# Design review: a nanobody against alkylmercury lyase

The target was alkylmercury lyase from *Granulosicoccus* sp.

Target sequence: MLIQLLVFEGCPMAEPARENLKEALTTCGIDTFEEIDILDSKSPEELRGWGSPTILVNGQDISGHKKGGGVSCRIYNMPGGVPDVQSIVNSLRNNAQ

Starting nanobody, numbered sequentially along the chain: QVQLVETGGGLVQPGGSLKLSCAASGSTSSIIMEGWYRQAPGKQRELVATMSKDGGTYSEDSVKGRFTISRDNAKNTVYLQMNSLKPEDTAVYYCNAFDGGYDRRHYWGQGTQVTVSS

Co-folded model of the target and the binder:
């Protein structure tokens, strides 16, 4: 299962999302994920259609959003402004084999 | 090469209101995130409110419902409307913008003092 956190350094929502992802991973017994800076010149250009923060599980956004908005900061319509721990846990469990 | 200038700080009584302004100048076309931070004496700088380029906004729980971030694109100016001010809101308020272009850096204003005291 491939888990990616897409962020850019200047996004103030990146750290709250990272914290929630780490908590969800711990709850599911998963100890690794890939963090990608989508503004880094060495990062895959195809990932720059996602905003920060974005959590992909096997290449799919956990909230069901589609790529295409250009680089921006995503502010989610939920408490905390980022994907909550339970939403992430649900997505991880739905993708577990 | 972005310059940010905050105005609107001052002394106000508890329960009062202030509106902070952050005028941006220079090469602003690559700015992808704007926000307000504050720093009280002896504390770390903390996020107050932020706005994405597409108009989404977020405010920290301690100010949610009392502070509103907004933008006037024609004036290239970001605002923080602060209502129901409390002594705990006393701090230096900083405007921040993030350039997502070649520089990939934060720009900060000089800060404006807000003091809430009777």
């Amino acid at each position: 299962m491939l888990i990616q956190l897409l962020v850019f350094e200047g996004c103030p929502m990146a750290e709250p999302a990272r914290e929630n992802l780490k908590e969800a991973l711990t709850t599911c017994g998963i100890d690794t994920f890939e963090e990608i800076d989508i503004l880094d010149s060495k990062s895959p250009e195809e990932l720059r259609g996602w905003g920060s923060p974005t959590i992909l599980v096997n290449g799919q956004d956990i909230s069901g959003h589609k790529k295409g908005g250009g680089v921006s900061c995503r502010i989610y319509n939920m408490p905390g402004g980022v994907p909550d721990v339970q939403s992430i846990v649900n997505s991880l469990r739905n993708n577990a084999q | 090469q972005v310059q940010l200038v905050e105005t609107g700080g001052g002394l106000v009584q508890p329960g009062g209101s202030l509106k902070l302004s952050c005028a941006a100048s220079g090469s602003t076309s690559s700015i992808i995130m704007e926000g307000w931070y504050r720093q009280a004496p002896g504390k770390q700088r903390e996020l107050v409110a932020t706005m994405s380029k597409d108009g989404g906004t977020y405010s920290e729980d301690s100010v949610k419902g009392r502070f509103t971030i907004s933008r006037d694109n024609a004036k290239n100016t970001v605002y923080l409307q602060m209502n129901s001010l409390k002594p705990e809101d006393t701090a230096v308020y900083y405007c921040n913008a993030f350039d997502g272009g070649y520089d990939r850096r934060h720009y900060w204003g000089q800060g404006t003092q807000v003091t809430v005291s009777s």

All structures and effects on binding were computational predictions, and none was measured.

## Tyrosine 58 to asparagine, phenylalanine 98 to histidine

These two binder substitutions were predicted to weaken binding. In the parent, Tyr58 in CDR2 lay against the target's Met13, Ile75, Gly80 and Gly81, while Phe98 in CDR3 met its Phe8, Gly10 and Leu39. The variant could not be placed confidently, perhaps because polar replacements suited these largely nonpolar patches poorly.

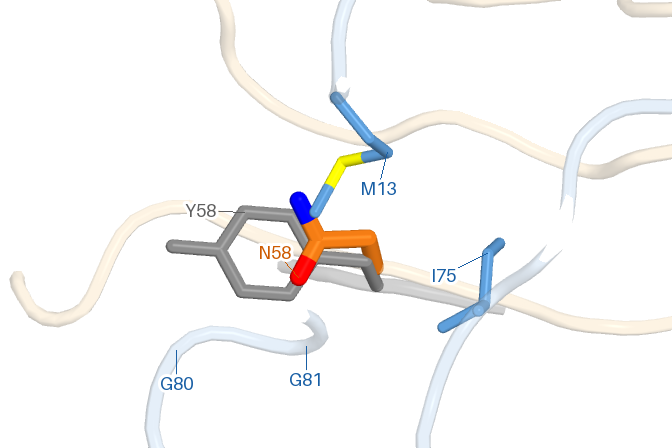
Tyrosine 58 (gray) to asparagine (orange), overlaid on the parent's pose, with target Met13, Ile75, Gly80 and Gly81 in blue. Dashes in these pictures mark polar contacts in a single prediction; the text goes by what most predictions agree on, which may be fewer bonds.

## Tyrosine 58 to phenylalanine, phenylalanine 98 to isoleucine

This pair also ranked lower than the parent. Both side chains stayed hydrophobic, but no reliable pose emerged to show whether the missing hydroxyl or the branched isoleucine was responsible.

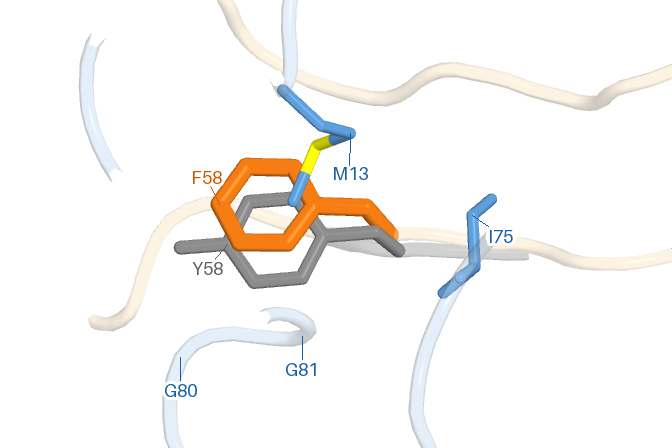
Tyrosine 58 to phenylalanine, overlaid on the parent's pose near target Met13 and Ile75.

## Arginine 104 to glycine

Glycine at this CDR3 position was predicted to be deleterious. Arg104 had rested against target Leu39 and hydrogen-bonded to its backbone. The variant's placement was uncertain, which could reflect the missing side chain or a more flexible loop.

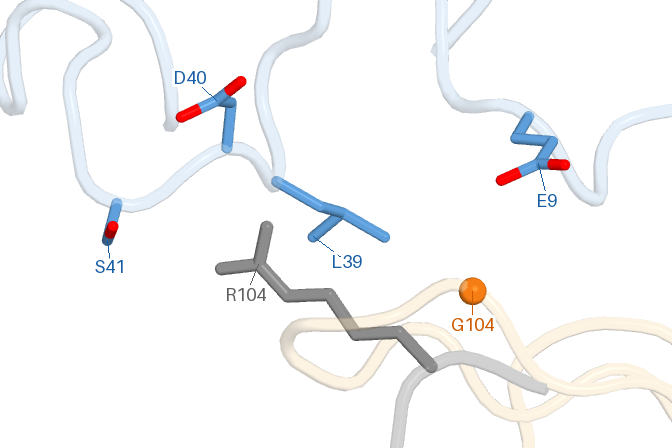
Arginine 104 to glycine, overlaid on the parent's pose near target Leu39 and Asp40.

## Glycine 100 to valine

Valine here in CDR3 was expected to help, and the variant became the parent. Gly100 had grazed target Leu39, and Val100 only brushed target Val71, so direct contact explained little. Elsewhere, binder Ile32 gained target Ser72, and binder Ser52 moved from target Cys73 to Ile75. Binder Tyr58 and Phe98 lost target Gly81 and Leu39, respectively. Valine may have stiffened the loop and shifted how the nanobody sat.

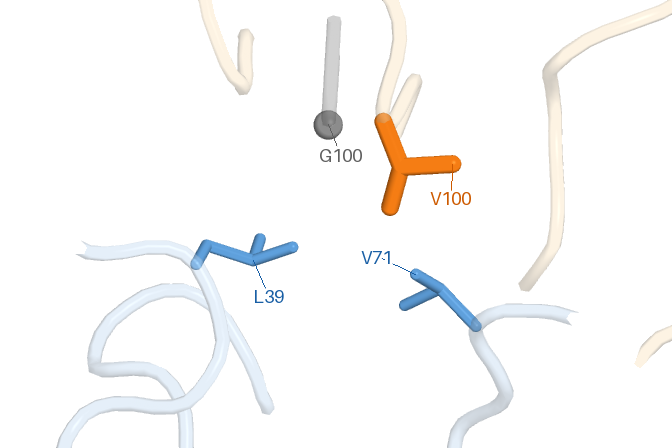
Glycine 100 to valine, with target Leu39 and Val71.

## Tyrosine 58 to glutamate

Glutamate was predicted to weaken binding. It replaced a ring lying against target Met13, Ile75 and Gly80, and left no dependable pose. A carboxylate is costly to strip of water and probably suited this patch poorly.

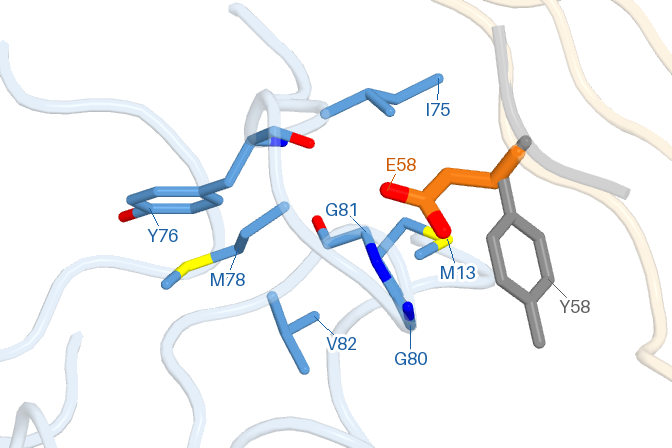
Tyrosine 58 to glutamate, overlaid on the parent's pose near target Met13, Ile75 and Gly80.

## Isoleucine 32 to serine, tyrosine 58 to arginine, phenylalanine 98 to glycine

The triple variant ranked far lower. Binder Ile32, in CDR1, and Phe98 had both contacted target Phe8, while Tyr58 covered the target's Met13 patch. No convincing complex was predicted, plausibly because both patches lost hydrophobic partners at once.

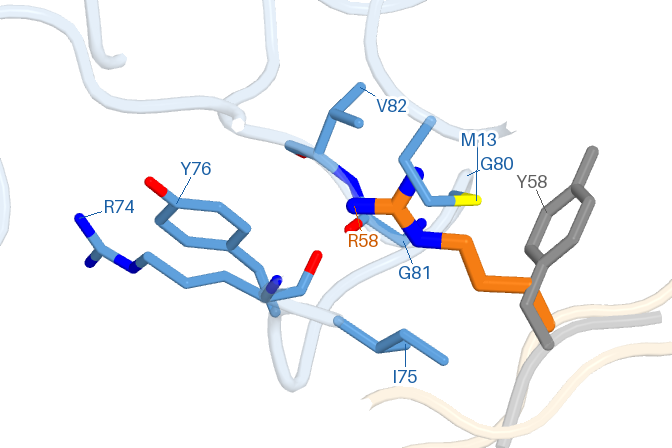
Tyrosine 58 to arginine, overlaid on the parent's pose near target Met13, Arg74 and Ile75.

## Isoleucine 32 to valine, methionine 33 to leucine, phenylalanine 98 to leucine

Together these substitutions were predicted to strengthen binding, and all were carried forward. Where Ile32 had pressed on target Phe8 and Ser72, Val32 only skimmed Phe8, Val71 and Cys73. Leu33 kept methionine's contacts with target Pro12 and Cys73, though not Ile75 in this model. Leu98 retained target Phe8 and added Gly10, and binder Val100 now reached Phe8 too. Compact hydrophobic side chains may have fitted better, but no substitution could be credited individually.

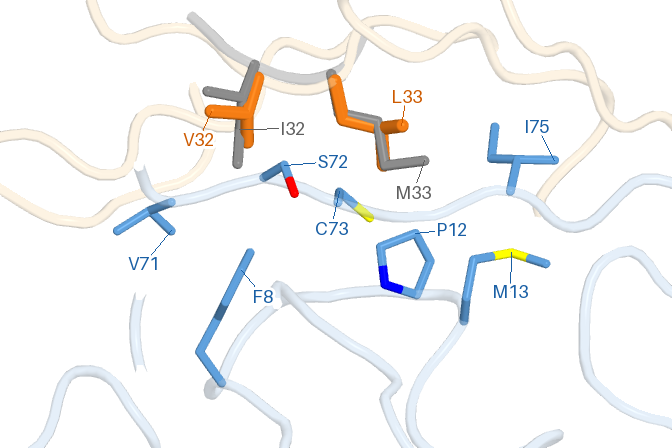
Methionine 33 to leucine and isoleucine 32 to valine, with target Phe8, Pro12 and Cys73.

## Leucine 33 to threonine, glycine 56 to aspartate

This pair was predicted to be neutral and was not kept. Thr33 met target Pro12 and Cys73 as leucine had, and Asp56 in CDR2, like glycine, hardly reached target Ile75. Binder Thr50 gained target Pro12, while binder Lys53 gained target Ser72 and a hydrogen bond to the Val71 backbone. Binder His106 lost its hydrogen bond to target Gly10, possibly offsetting those gains.

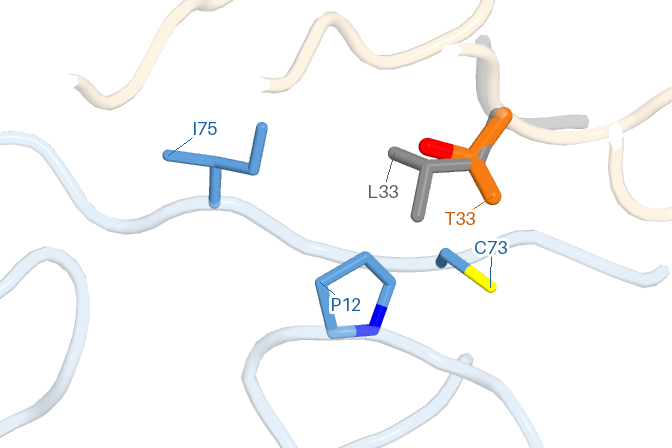
Leucine 33 to threonine, with target Pro12, Cys73 and Ile75.

## Glycine 56 to serine, arginine 104 to tyrosine

These substitutions were expected to hurt considerably. Gly56 had been peripheral, whereas Arg104 had engaged target Leu39. Losing the flexible, positive side chain was a plausible cause, but the pose was unresolved and serine could have contributed.

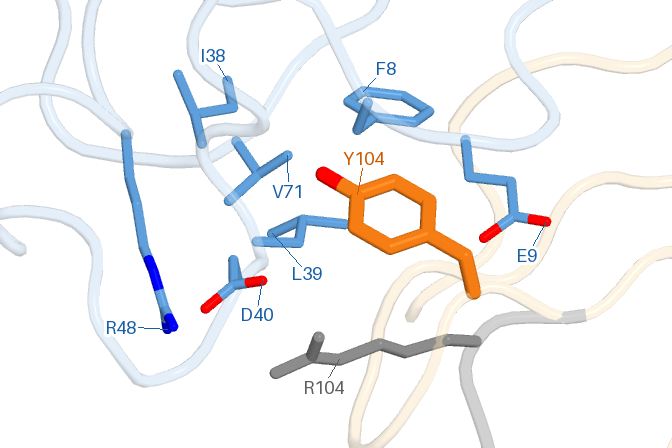
Arginine 104 to tyrosine, overlaid on the parent's pose near target Leu39 and Asp40.

## Leucine 33 to isoleucine, threonine 57 to alanine, tyrosine 58 to leucine

A large loss of binding was predicted for this combination. Leu33 had contacted target Pro12 and Cys73, Thr57 had grazed target Ile75, and Tyr58 had covered the target's Met13 patch. The variant found no clear pose despite its nonpolar replacements, suggesting that shape mattered alongside hydrophobicity.

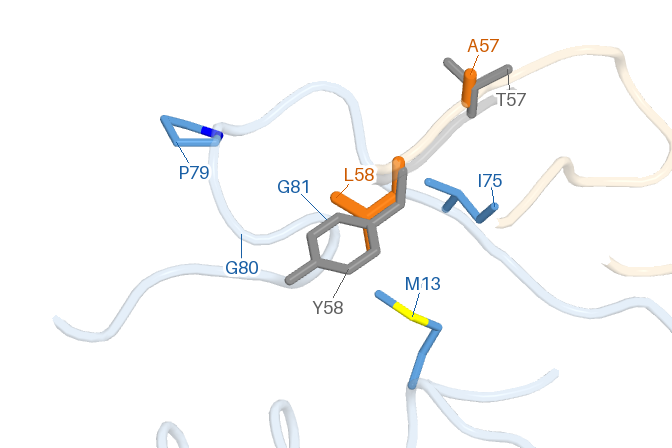
Tyrosine 58 to leucine and threonine 57 to alanine, overlaid on the parent's pose near target Met13 and Ile75.

## Serine 52 to tyrosine, arginine 104 to serine

This variant ranked far below the parent. Its placement was unreliable, but tyrosine may have crowded target Ile75, where the small Ser52 had fitted. Serine at binder position 104 also lacked arginine's charge and its reach toward target Leu39.

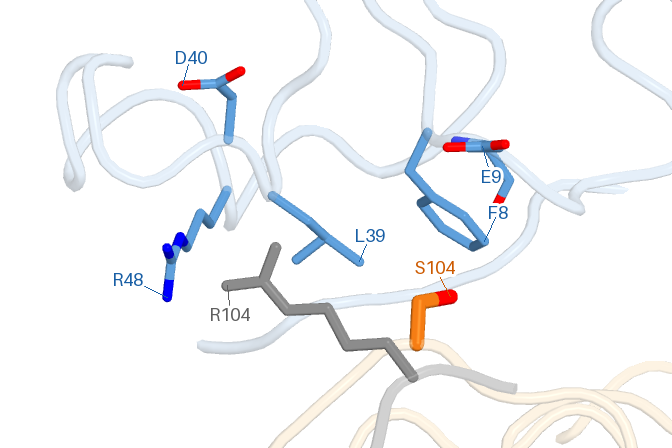
Arginine 104 to serine, overlaid on the parent's pose near target Leu39 and Asp40.

## Serine 52 to isoleucine, histidine 106 to leucine

The pair was predicted to be strongly deleterious. His106 in CDR3 had lain against target Gly10 and hydrogen-bonded to its backbone, a bond that leucine's side chain cannot make. Isoleucine added bulk beside target Ile75. Without a trustworthy pose, either explanation remained possible.

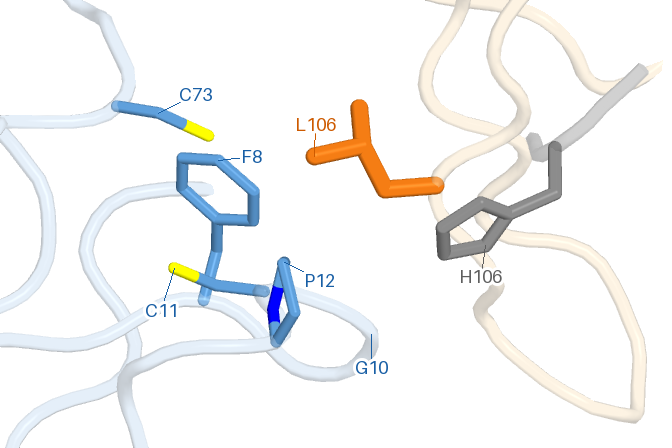
Histidine 106 to leucine, with target Gly10, Cys11 and Pro12.

## Tyrosine 58 to serine

Serine alone was predicted to weaken binding greatly. It kept a hydroxyl but removed the ring that had met target Met13, Ile75 and Gly80, and the complex became uncertain. The ring therefore seemed to be the useful part of tyrosine.

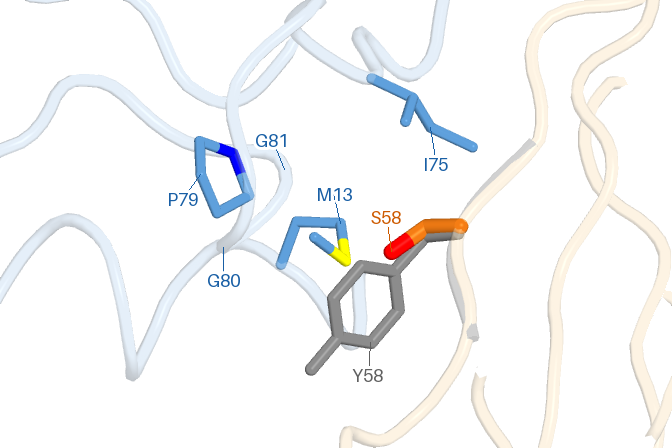
Tyrosine 58 to serine, overlaid on the parent's pose near target Met13, Ile75 and Gly80.

## Valine 100 to glycine

The reversion ranked lower. In this parent, Val100 contacted target Phe8, Leu39 and Val71, whereas glycine only brushed the latter two. Binder Val32 gained contact with Val71, apparently without compensating. This suggested that valine now contributed packing of its own.

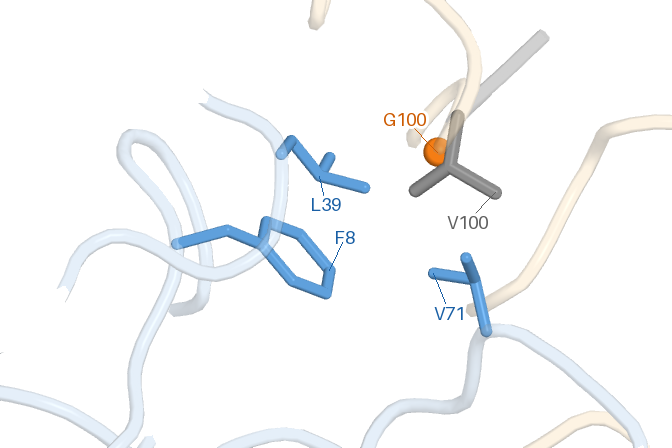
Valine 100 to glycine, with target Phe8, Leu39 and Val71.

## Threonine 50 to isoleucine, tyrosine 58 to phenylalanine

These CDR2 substitutions were predicted to strengthen binding greatly, giving a new parent. Thr50 had scarcely reached target Ile75, but Ile50 settled against both Met13 and Ile75. Phe58 kept target Met13 and Gly80 while exchanging Ile75 for Gly81. Together they probably covered this nonpolar patch more completely. Phe58 had earlier ranked lower alongside Ile98, and neither pairing isolated its effect.

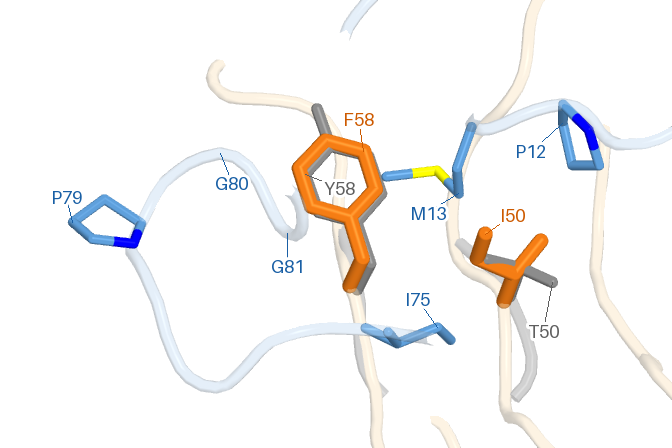
Tyrosine 58 to phenylalanine and threonine 50 to isoleucine, with target Met13, Ile75 and Gly80.

## Glycine 56 to asparagine, arginine 104 to lysine

This combination was predicted to be beneficial and was carried forward. Where glycine had only grazed target Ile75, Asn56 lay against it and hydrogen-bonded to its backbone. Lys104 gave up arginine's interactions with target Leu39 and had no consistent partner. The new bond may have outweighed that loss, with lysine preserving a useful positive charge.

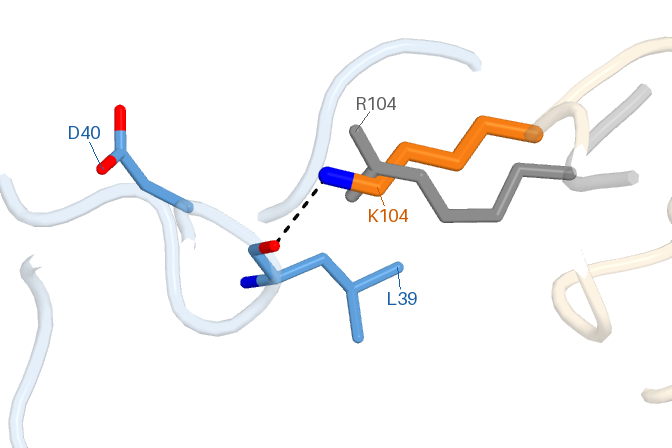
Arginine 104 to lysine, with target Leu39 and Asp40.

## Leucine 98 to phenylalanine

Restoring phenylalanine was expected to hurt substantially, so leucine stayed. Both residues contacted target Phe8 and Gly10, but binder Leu33 lost a contact it had regained with target Ile75. The larger ring may have displaced the nanobody, although the contacts did not explain so large a drop.

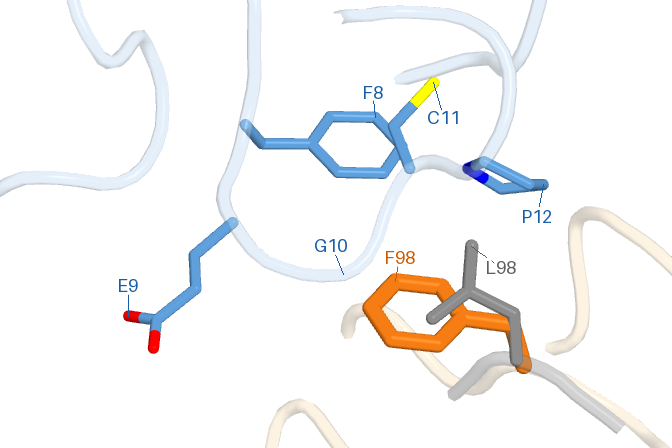
Leucine 98 to phenylalanine, with target Phe8, Gly10 and Pro12.

## The final design and what the predictions favored

The best design was the variant that introduced Asn56 and Lys104, and it also carried Val32, Leu33, Ile50, Phe58, Leu98 and Val100. It ranked far higher than the start and had a confidently predicted interface.

Final sequence: QVQLVETGGGLVQPGGSLKLSCAASGSTSSIVLEGWYRQAPGKQRELVAIMSKDGNTFSEDSVKGRFTISRDNAKNTVYLQMNSLKPEDTAVYYCNALDVGYDKRHYWGQGTQVTVSS

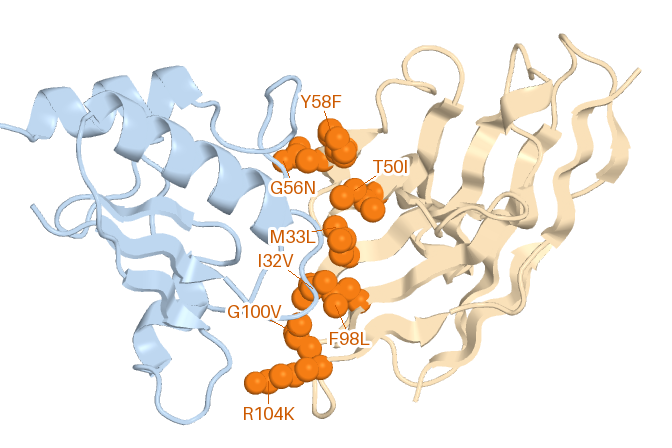
The final complex, with the target pale blue, the binder pale orange and side chains differing from the start as orange spheres.

The predictions favored hydrophobic coverage of a site made mostly of loops. On the target's Met13, Ile75 and Gly80 patch, they preferred Ile50 paired with an aromatic ring at binder position 58. Around target Phe8, they preferred the aliphatic Leu98 and Val100. Binder Leu33 covered target Pro12, Cys73 and Ile75, with framework Leu47 also meeting Pro12.

The favored polar contacts were hydrogen bonds to the target's backbone: binder Asn56 to Ile75, His106 to Gly10 and framework Lys64 to Pro79. Every retained design also had a small serine at binder position 52 and a positive side chain at 104.

The clearest substitutions to avoid, each predicted to hurt on its own, were serine or glutamate at binder position 58, phenylalanine in place of Leu98, and glycine at 100 or 104. Bulk at 52 and loss of His106 also ranked poorly, but were tested only in combinations.